Mutations in a minibinder against a PAAR domain-containing protein

The target was a PAAR domain-containing protein from Pseudomonadota.

Target sequence, possibly a single domain: MSYGIAVVGLDAAGGSQLGGGQGWFSVDGQPAVLIGDAVAGHGLPPHSPSPSMVQGSSWLTLDGEPVCRAGHAASCGHGSSGRPWFTLPD

Starting binder, 63 residues: SRYRLRRKKAKKEEPVVIKGLTLLPEGVEKLSDDRLEHILENASKRSGISVEKLFDMVEKAMD

Co-folded model of the target and the binder:
Amino acid sequence: MSYGIAVVGLDAAGGSQLGGGQGWFSVDGQPAVLIGDAVAGHGLPPHSPSPSMVQGSSWLTLDGEPVCRAGHAASCGHGSSGRPWFTLPD
Amino acid sequence: SRYRLRRKKAKKEEPVVIKGLTLLPEGVEKLSDDRLEHILENASKRSGISVEKLFDMVEKAMD
């Protein structure tokens, strides 16, 4: 199964992916999202004020944190979208 | 892709460590050549190591 890498601004997990964990690895001109990165607040707790990514791809870390892809969850329970042309294993 | 793995299964479980990036062989086995090239291009820009040399490092880690 292949899943698209999640990137800042172009992807969301209920709210927009805000990034901030790293700025050097990009896809479509946007930084890749990591575990620990913030998601924009979207609705009632726990979806607001600041959910964060809590699942990632352990086989690829950037600056010490796993990269996130489509289907990886934020702390609020939403799964992320991802870039469909840049697919990752697992 | 300008670079192509020989499509080996990894015999070692050692991570490939480049400045700021860690790849496990189990993930590399499943990557397309284009995805791996993109990953190594970003690592090359950050590390100053050529993509060709980084690719050699990945192949060695798989072997």
């Amino acid at each position: 199964m292949s899943y698209g890498i999640a990137v800042v601004g172009l992807d969301a997990a209920g709210g927009s992916q805000l990034g901030g964990g790293q700025g050097w690895f990009s896809v479509d001109g946007q930084p890749a999202v990591l575990i620990g990165d913030a998601v924009a607040g979207h609705g009632l707790p726990p979806h607001s004020p600041s959910p964060s990514m809590v699942q990632g791809s352990s086989w690829l870390t950037l600056d010490g944190e796993p990269v996130c892809r489509a289907g990886h969850a934020a702390s609020c329970g939403h799964g992320s979208s991802g870039r469909p042309w840049f697919t990752l294993p697992d | 892709s300008r670079y192509r793995l020989r499509r080996k299964k990894a015999k070692k479980e050692e991570p490939v460590v480049i400045k700021g990036l860690t790849l496990l062989p189990e993930g590399v086995e499943k990557l397309s050549d284009d995805r791996l090239e993109h990953i190594l291009e970003n690592a090359s820009k950050r590390s100053g190591i050529s993509v060709e040399k980084l690719f050699d490092m990945v192949e060695k880690a798989m072997d």

All structures were predicted, and each mutation's effect came from comparing computed interfaces rather than from measurement.

Round 1. R46H, in the binder's second helix, greatly weakened predicted affinity. The arginine had lain against target W24 and formed a salt bridge with target D63. Histidine did neither, touching target W85 instead, and binder N42 also lost its contact with W24. A shorter, largely uncharged side chain probably could not serve both the aromatic ring and the carboxylate. The starting sequence remained the working design.

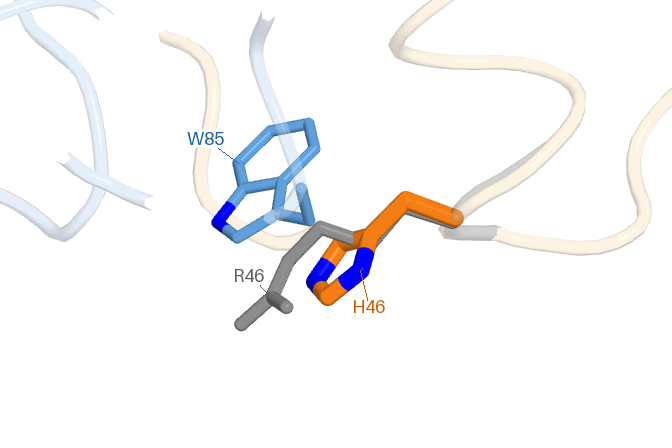
R46H near target W85, with the old binder laid onto the new pose; in the close-ups the old side chain is gray, the new one orange and target residues blue. Only one of the repeated predictions is pictured each time, with dashes for its possible hydrogen bonds; the text counts only contacts that most of the models share.

Round 2. With H38Y, also in the second helix, the binder appeared to bind more tightly in the prediction. Histidine had hydrogen-bonded to the backbone of target S26 and rested against target F86. Tyrosine did both and also reached target F25, although binder N42 lost its own bond to the S26 backbone. The larger ring plausibly covered more aromatic surface while still offering a polar group. H38Y entered the working design.

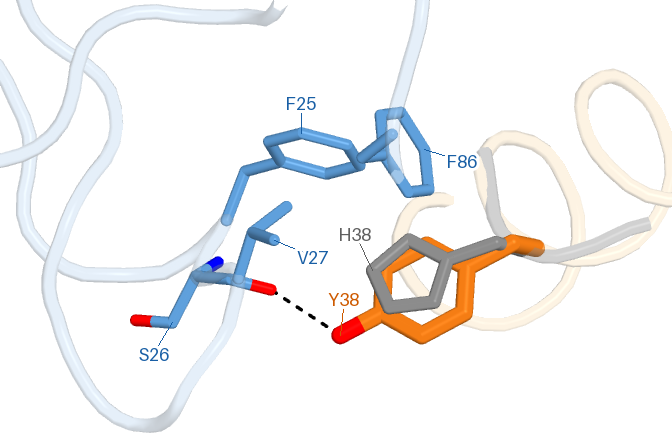
H38Y with target F25, S26, V27 and F86.

Round 3. For R35E, one turn earlier in that helix, the computed change in binding was a decrease. Arginine had leaned on target F86. Glutamate kept that contact and added packing and hydrogen bonds with target T87, including its backbone, while binder L23 lost touch with target L60. The local gains did not explain the result, though the charge reversal or the lost nonpolar contact may have outweighed them. R35 was retained.

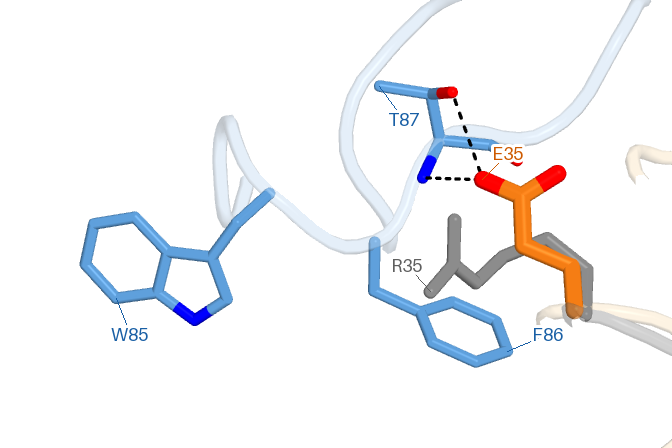
R35E with target W85, F86 and T87.

Round 4. N42L, in the second helix, was a predicted improvement on the working design. Asparagine had touched target W24 and F25, whereas leucine touched only F25, and binder Y38 exchanged its contact with F25 for one with target V27. Since the asparagine no longer bonded to target S26, replacing its amide with a hydrocarbon probably sacrificed little and better suited the phenyl ring. The working design now carried H38Y+N42L.

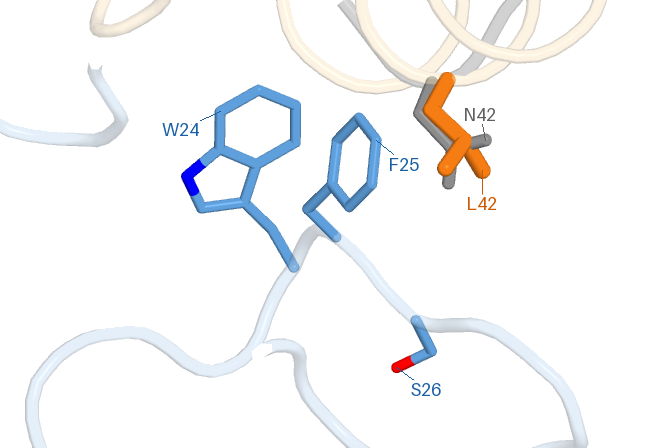
N42L with target W24, F25 and S26.

Round 5. On the prediction, V28M in the first helix made binding weaker. Valine had only grazed target W59, and methionine found no lasting partner. Elsewhere, binder L21 gained contacts with target L60 and L62, and binder E26 with W59, but binder T22 lost its side-chain hydrogen bond to target T61 and binder L23 lost L60. The effect was probably indirect, arising from how the nearby binder strand was seated. V28 stayed.

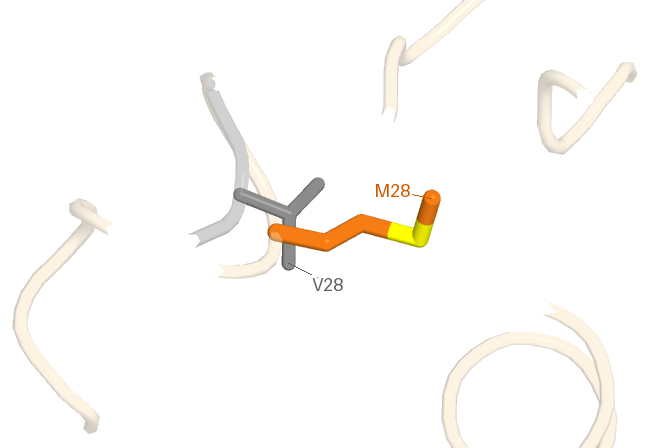
V28M, with no target residue close enough to be drawn.

Round 6. L31I, in the loop after the first helix, sharply weakened modelled binding. Leucine had nestled against target W59 and P89. With isoleucine the binder adopted another pose, in which this residue met target W24. The two side chains are isomers of similar hydrophobicity, so shape was the likely cause: isoleucine branches closer to the backbone and may not have fitted the same space. The mutation was dropped.

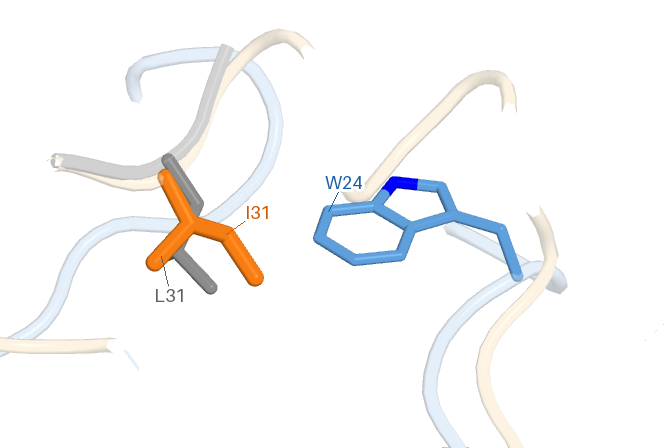
L31I near target W24, with the old binder laid onto the new pose.

Round 7. K30S, in the first helix, lowered predicted affinity. Both lysine and serine touched target P89, and binder L21 gained contacts with target L60 and L62, so the contacts offered no clear explanation. Lysine had paired with target D90 in the starting model, though not in the working design. Its positive charge or greater helix propensity may still have mattered. K30 was kept.

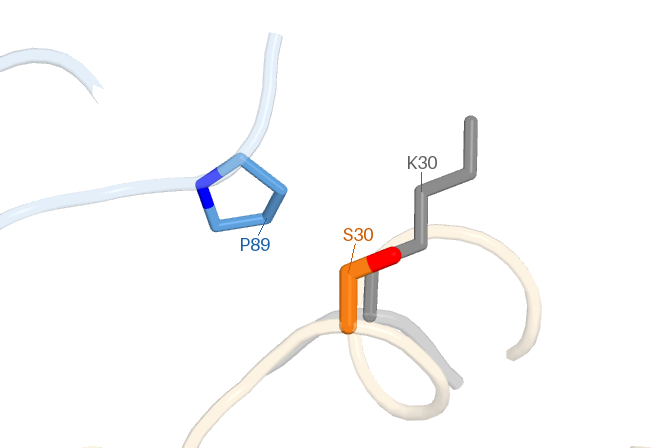
K30S with target P89.

Round 8. With V28Q, the modelled binder appeared to hold the target much less tightly. Glutamine made no stable target contact where valine had brushed target W59, and the binder settled in a different orientation. Like methionine, it is longer than valine and unbranched near the backbone. A compact residue here may have supported the binder's own structure, though the contacts could not establish this. The working design was unchanged.

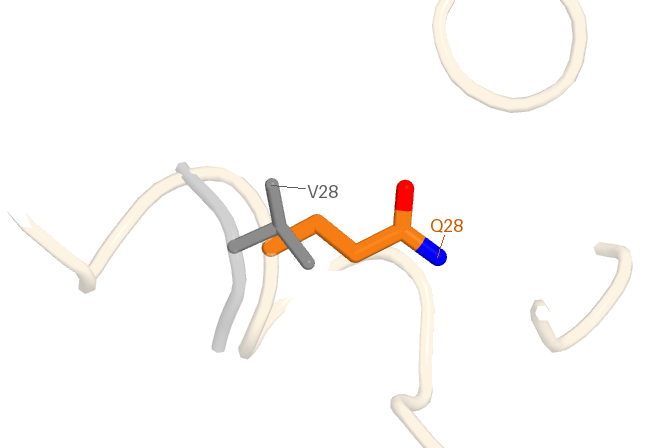
V28Q, with the old binder laid onto the new pose and no target residue close enough to be drawn.

Round 9. For R46Y, the computed change in binding was a large decrease. The contact with target W24 and the salt bridge to target D63 both disappeared, and tyrosine lay against target W85 in an altered pose. As with histidine, an aromatic ring seemed a poor substitute for a long, positively charged side chain. Arginine stayed.

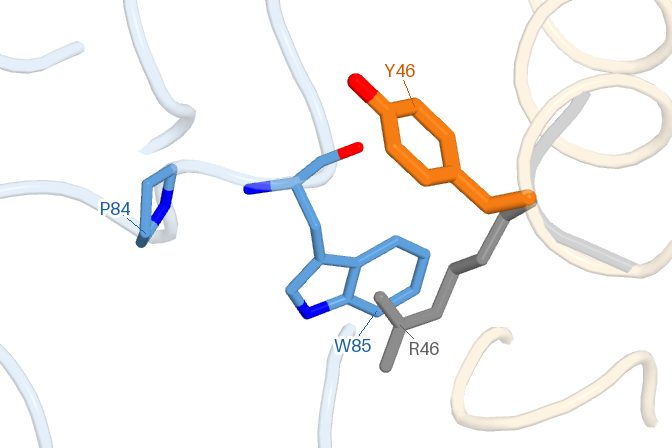
R46Y near target P84 and W85, with the old binder laid onto the new pose.

Round 10. R46V was a large predicted regression from the working design. The variant could not be placed reliably on the target, so no new contacts could be assigned. Valine presumably lacked both the length to lie along target W24 and the charge to pair with target D63. It was not adopted.

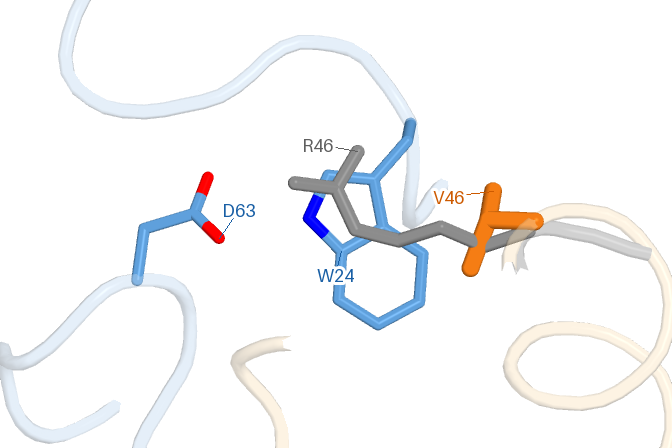
R46V with target W24 and D63, the variant laid onto the earlier design's pose.

Round 11. On the prediction, I39M in the second helix left binding about the same. Isoleucine had contacted target F25. The longer, more flexible methionine kept F25 and extended to target L60 and F86, while binder L23 lost its contact with L60. One binder residue may simply have taken over nonpolar surface from another, with little net gain. I39 remained in the working design.

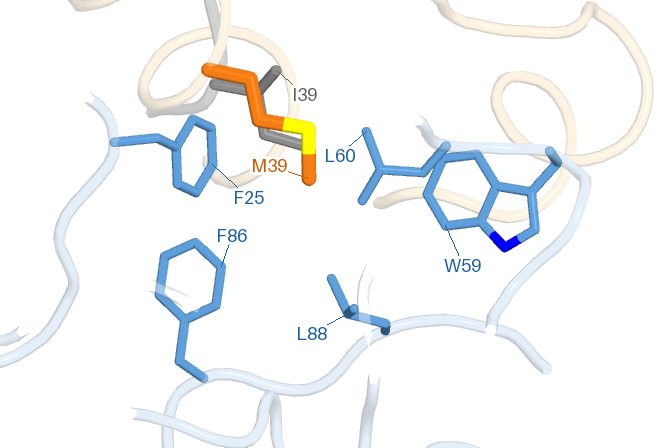
I39M with target F25, W59, L60, F86 and L88.

Round 12. A43I, in the second helix, severely weakened modelled binding. Alanine had made only glancing contact with target W24, and the isoleucine variant yielded no dependable arrangement of the complex. That light contact need not have meant spare room: a bulky, branched side chain may have crowded W24 or the binder's own core. Alanine was retained.

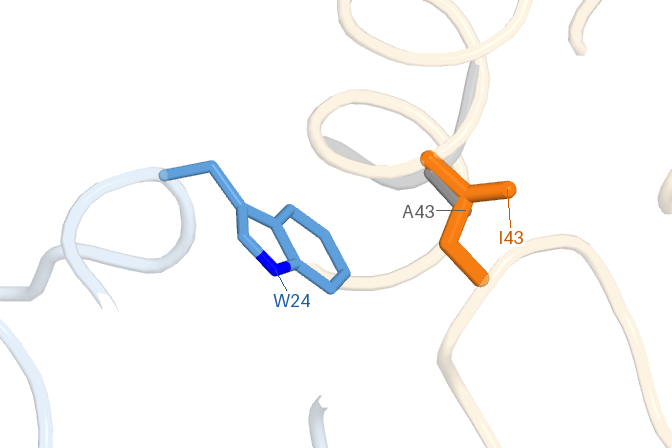
A43I with target W24, the variant laid onto the earlier design's pose.

Round 13. T22H, in the binder's second strand, greatly reduced predicted affinity. Threonine had paired backbone to backbone with T61 in a target strand and added a side-chain hydrogen bond to the same residue. With histidine, the binder's position on the target became uncertain. Losing threonine's small, strand-favoring side chain may have undermined the pairing. T22 stayed.

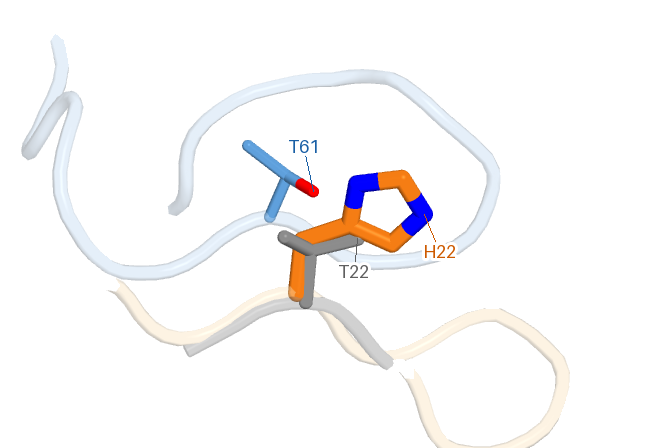
T22H with target T61, the variant laid onto the earlier design's pose.

Round 14. With L23V, the next position in that strand, the binder appeared in the model to bind far less tightly. Leucine had rested on target W59 and L60, whereas valine met target W24 and F25 in a rearranged complex. Although valine generally suits strands, it is one carbon shorter and probably could not fill the original nonpolar site. The mutation was set aside.

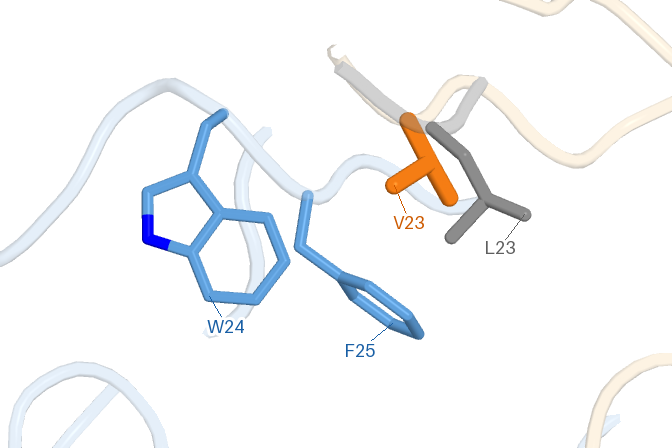
L23V near target W24 and F25, with the old binder laid onto the new pose.

Round 15. For T22S, the computed change in binding was a steep decrease. Both the backbone and side-chain bonds to target T61 were lost, and serine paired with the backbone of target S26 in a different pose. A hydroxyl alone was thus insufficient. Threonine's branching, which both serine and histidine lack, plausibly held the strand in the extended shape needed for pairing. Threonine was kept.

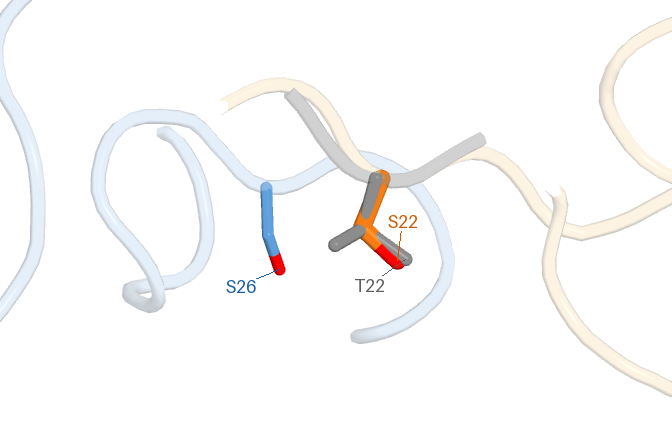
T22S near target S26, with the old binder laid onto the new pose.

Round 16. L24W, in the loop following the second strand, brought essentially no predicted change from the working design. Tryptophan, like leucine, lay against target W59 and formed a backbone-to-backbone hydrogen bond with it. Binder T22 lost its side-chain bond to target T61, and binder L31 lost its contact with target P89. The position seemed to tolerate bulk, perhaps because its hydrogen bond needed no particular side chain. L24 remained.

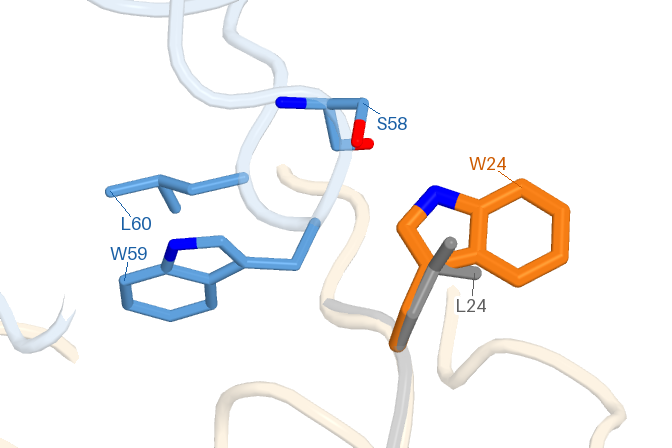
L24W with target S58, W59 and L60.

Round 17. On the prediction, R46Q made binding far weaker. Where arginine had engaged target W24 and D63, glutamine gave no trustworthy model of the complex. It is flexible and can donate hydrogen bonds, but is shorter and neutral. Together with histidine, tyrosine and valine, it suggested that the site needed arginine's combination of reach and charge. R46 was retained.

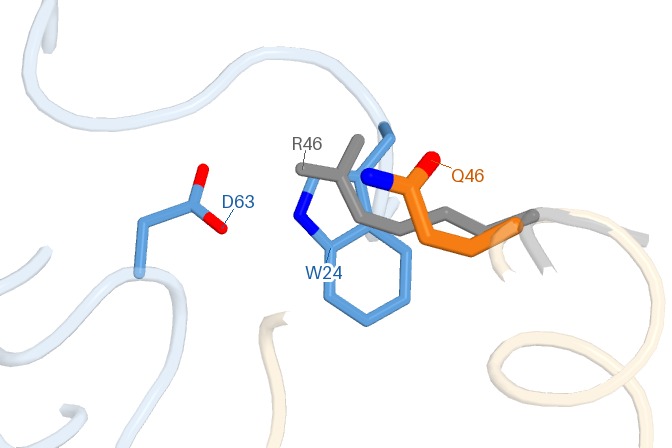
R46Q with target W24 and D63, the variant laid onto the earlier design's pose.

The best design overall was H38Y+N42L, which was predicted to bind far better than the starting sequence and had a confidently modelled interface.

Final sequence: SRYRLRRKKAKKEEPVVIKGLTLLPEGVEKLSDDRLEYILELASKRSGISVEKLFDMVEKAMD

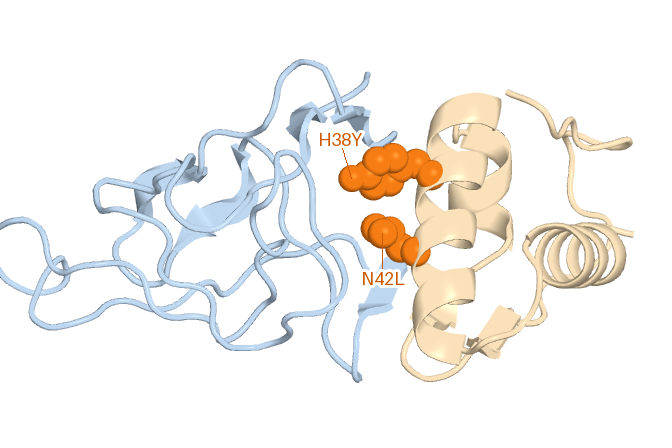
The final complex, with the target pale blue, the binder pale orange and the side chains of H38Y+N42L as orange spheres.

The predictions favored a binder that paired a strand with the target and covered the neighboring nonpolar surface. Binder G20, T22 and L24 made backbone hydrogen bonds to target D63, T61 and W59, respectively, while binder L21 touched target W24. Threonine was preferred at binder position 22, leucine at 23 against target W59 and L60, and leucine at 31 against target W59 and P89. Position 24 accepted either leucine or tryptophan.

Along the binder's second helix, the predictions favored tyrosine at 38, which combined packing on target V27 and F86 with a hydrogen bond to the S26 backbone. Target F25 was well served by nonpolar residues: isoleucine or methionine at binder position 39 and leucine at 42. Arginine at 46, spanning target W24 and D63, outperformed every replacement tried.

The predictions argued against enlarging binder A43, lengthening V28, or replacing K30 with serine or R35 with glutamate. Even the conservative mutations T22S, L23V and L31I changed the modelled pose at great cost. Added contacts did not by themselves improve predicted binding, and the favored mutations refined the helix's fit to the target's aromatic residues while preserving the strand pairing and the salt bridge.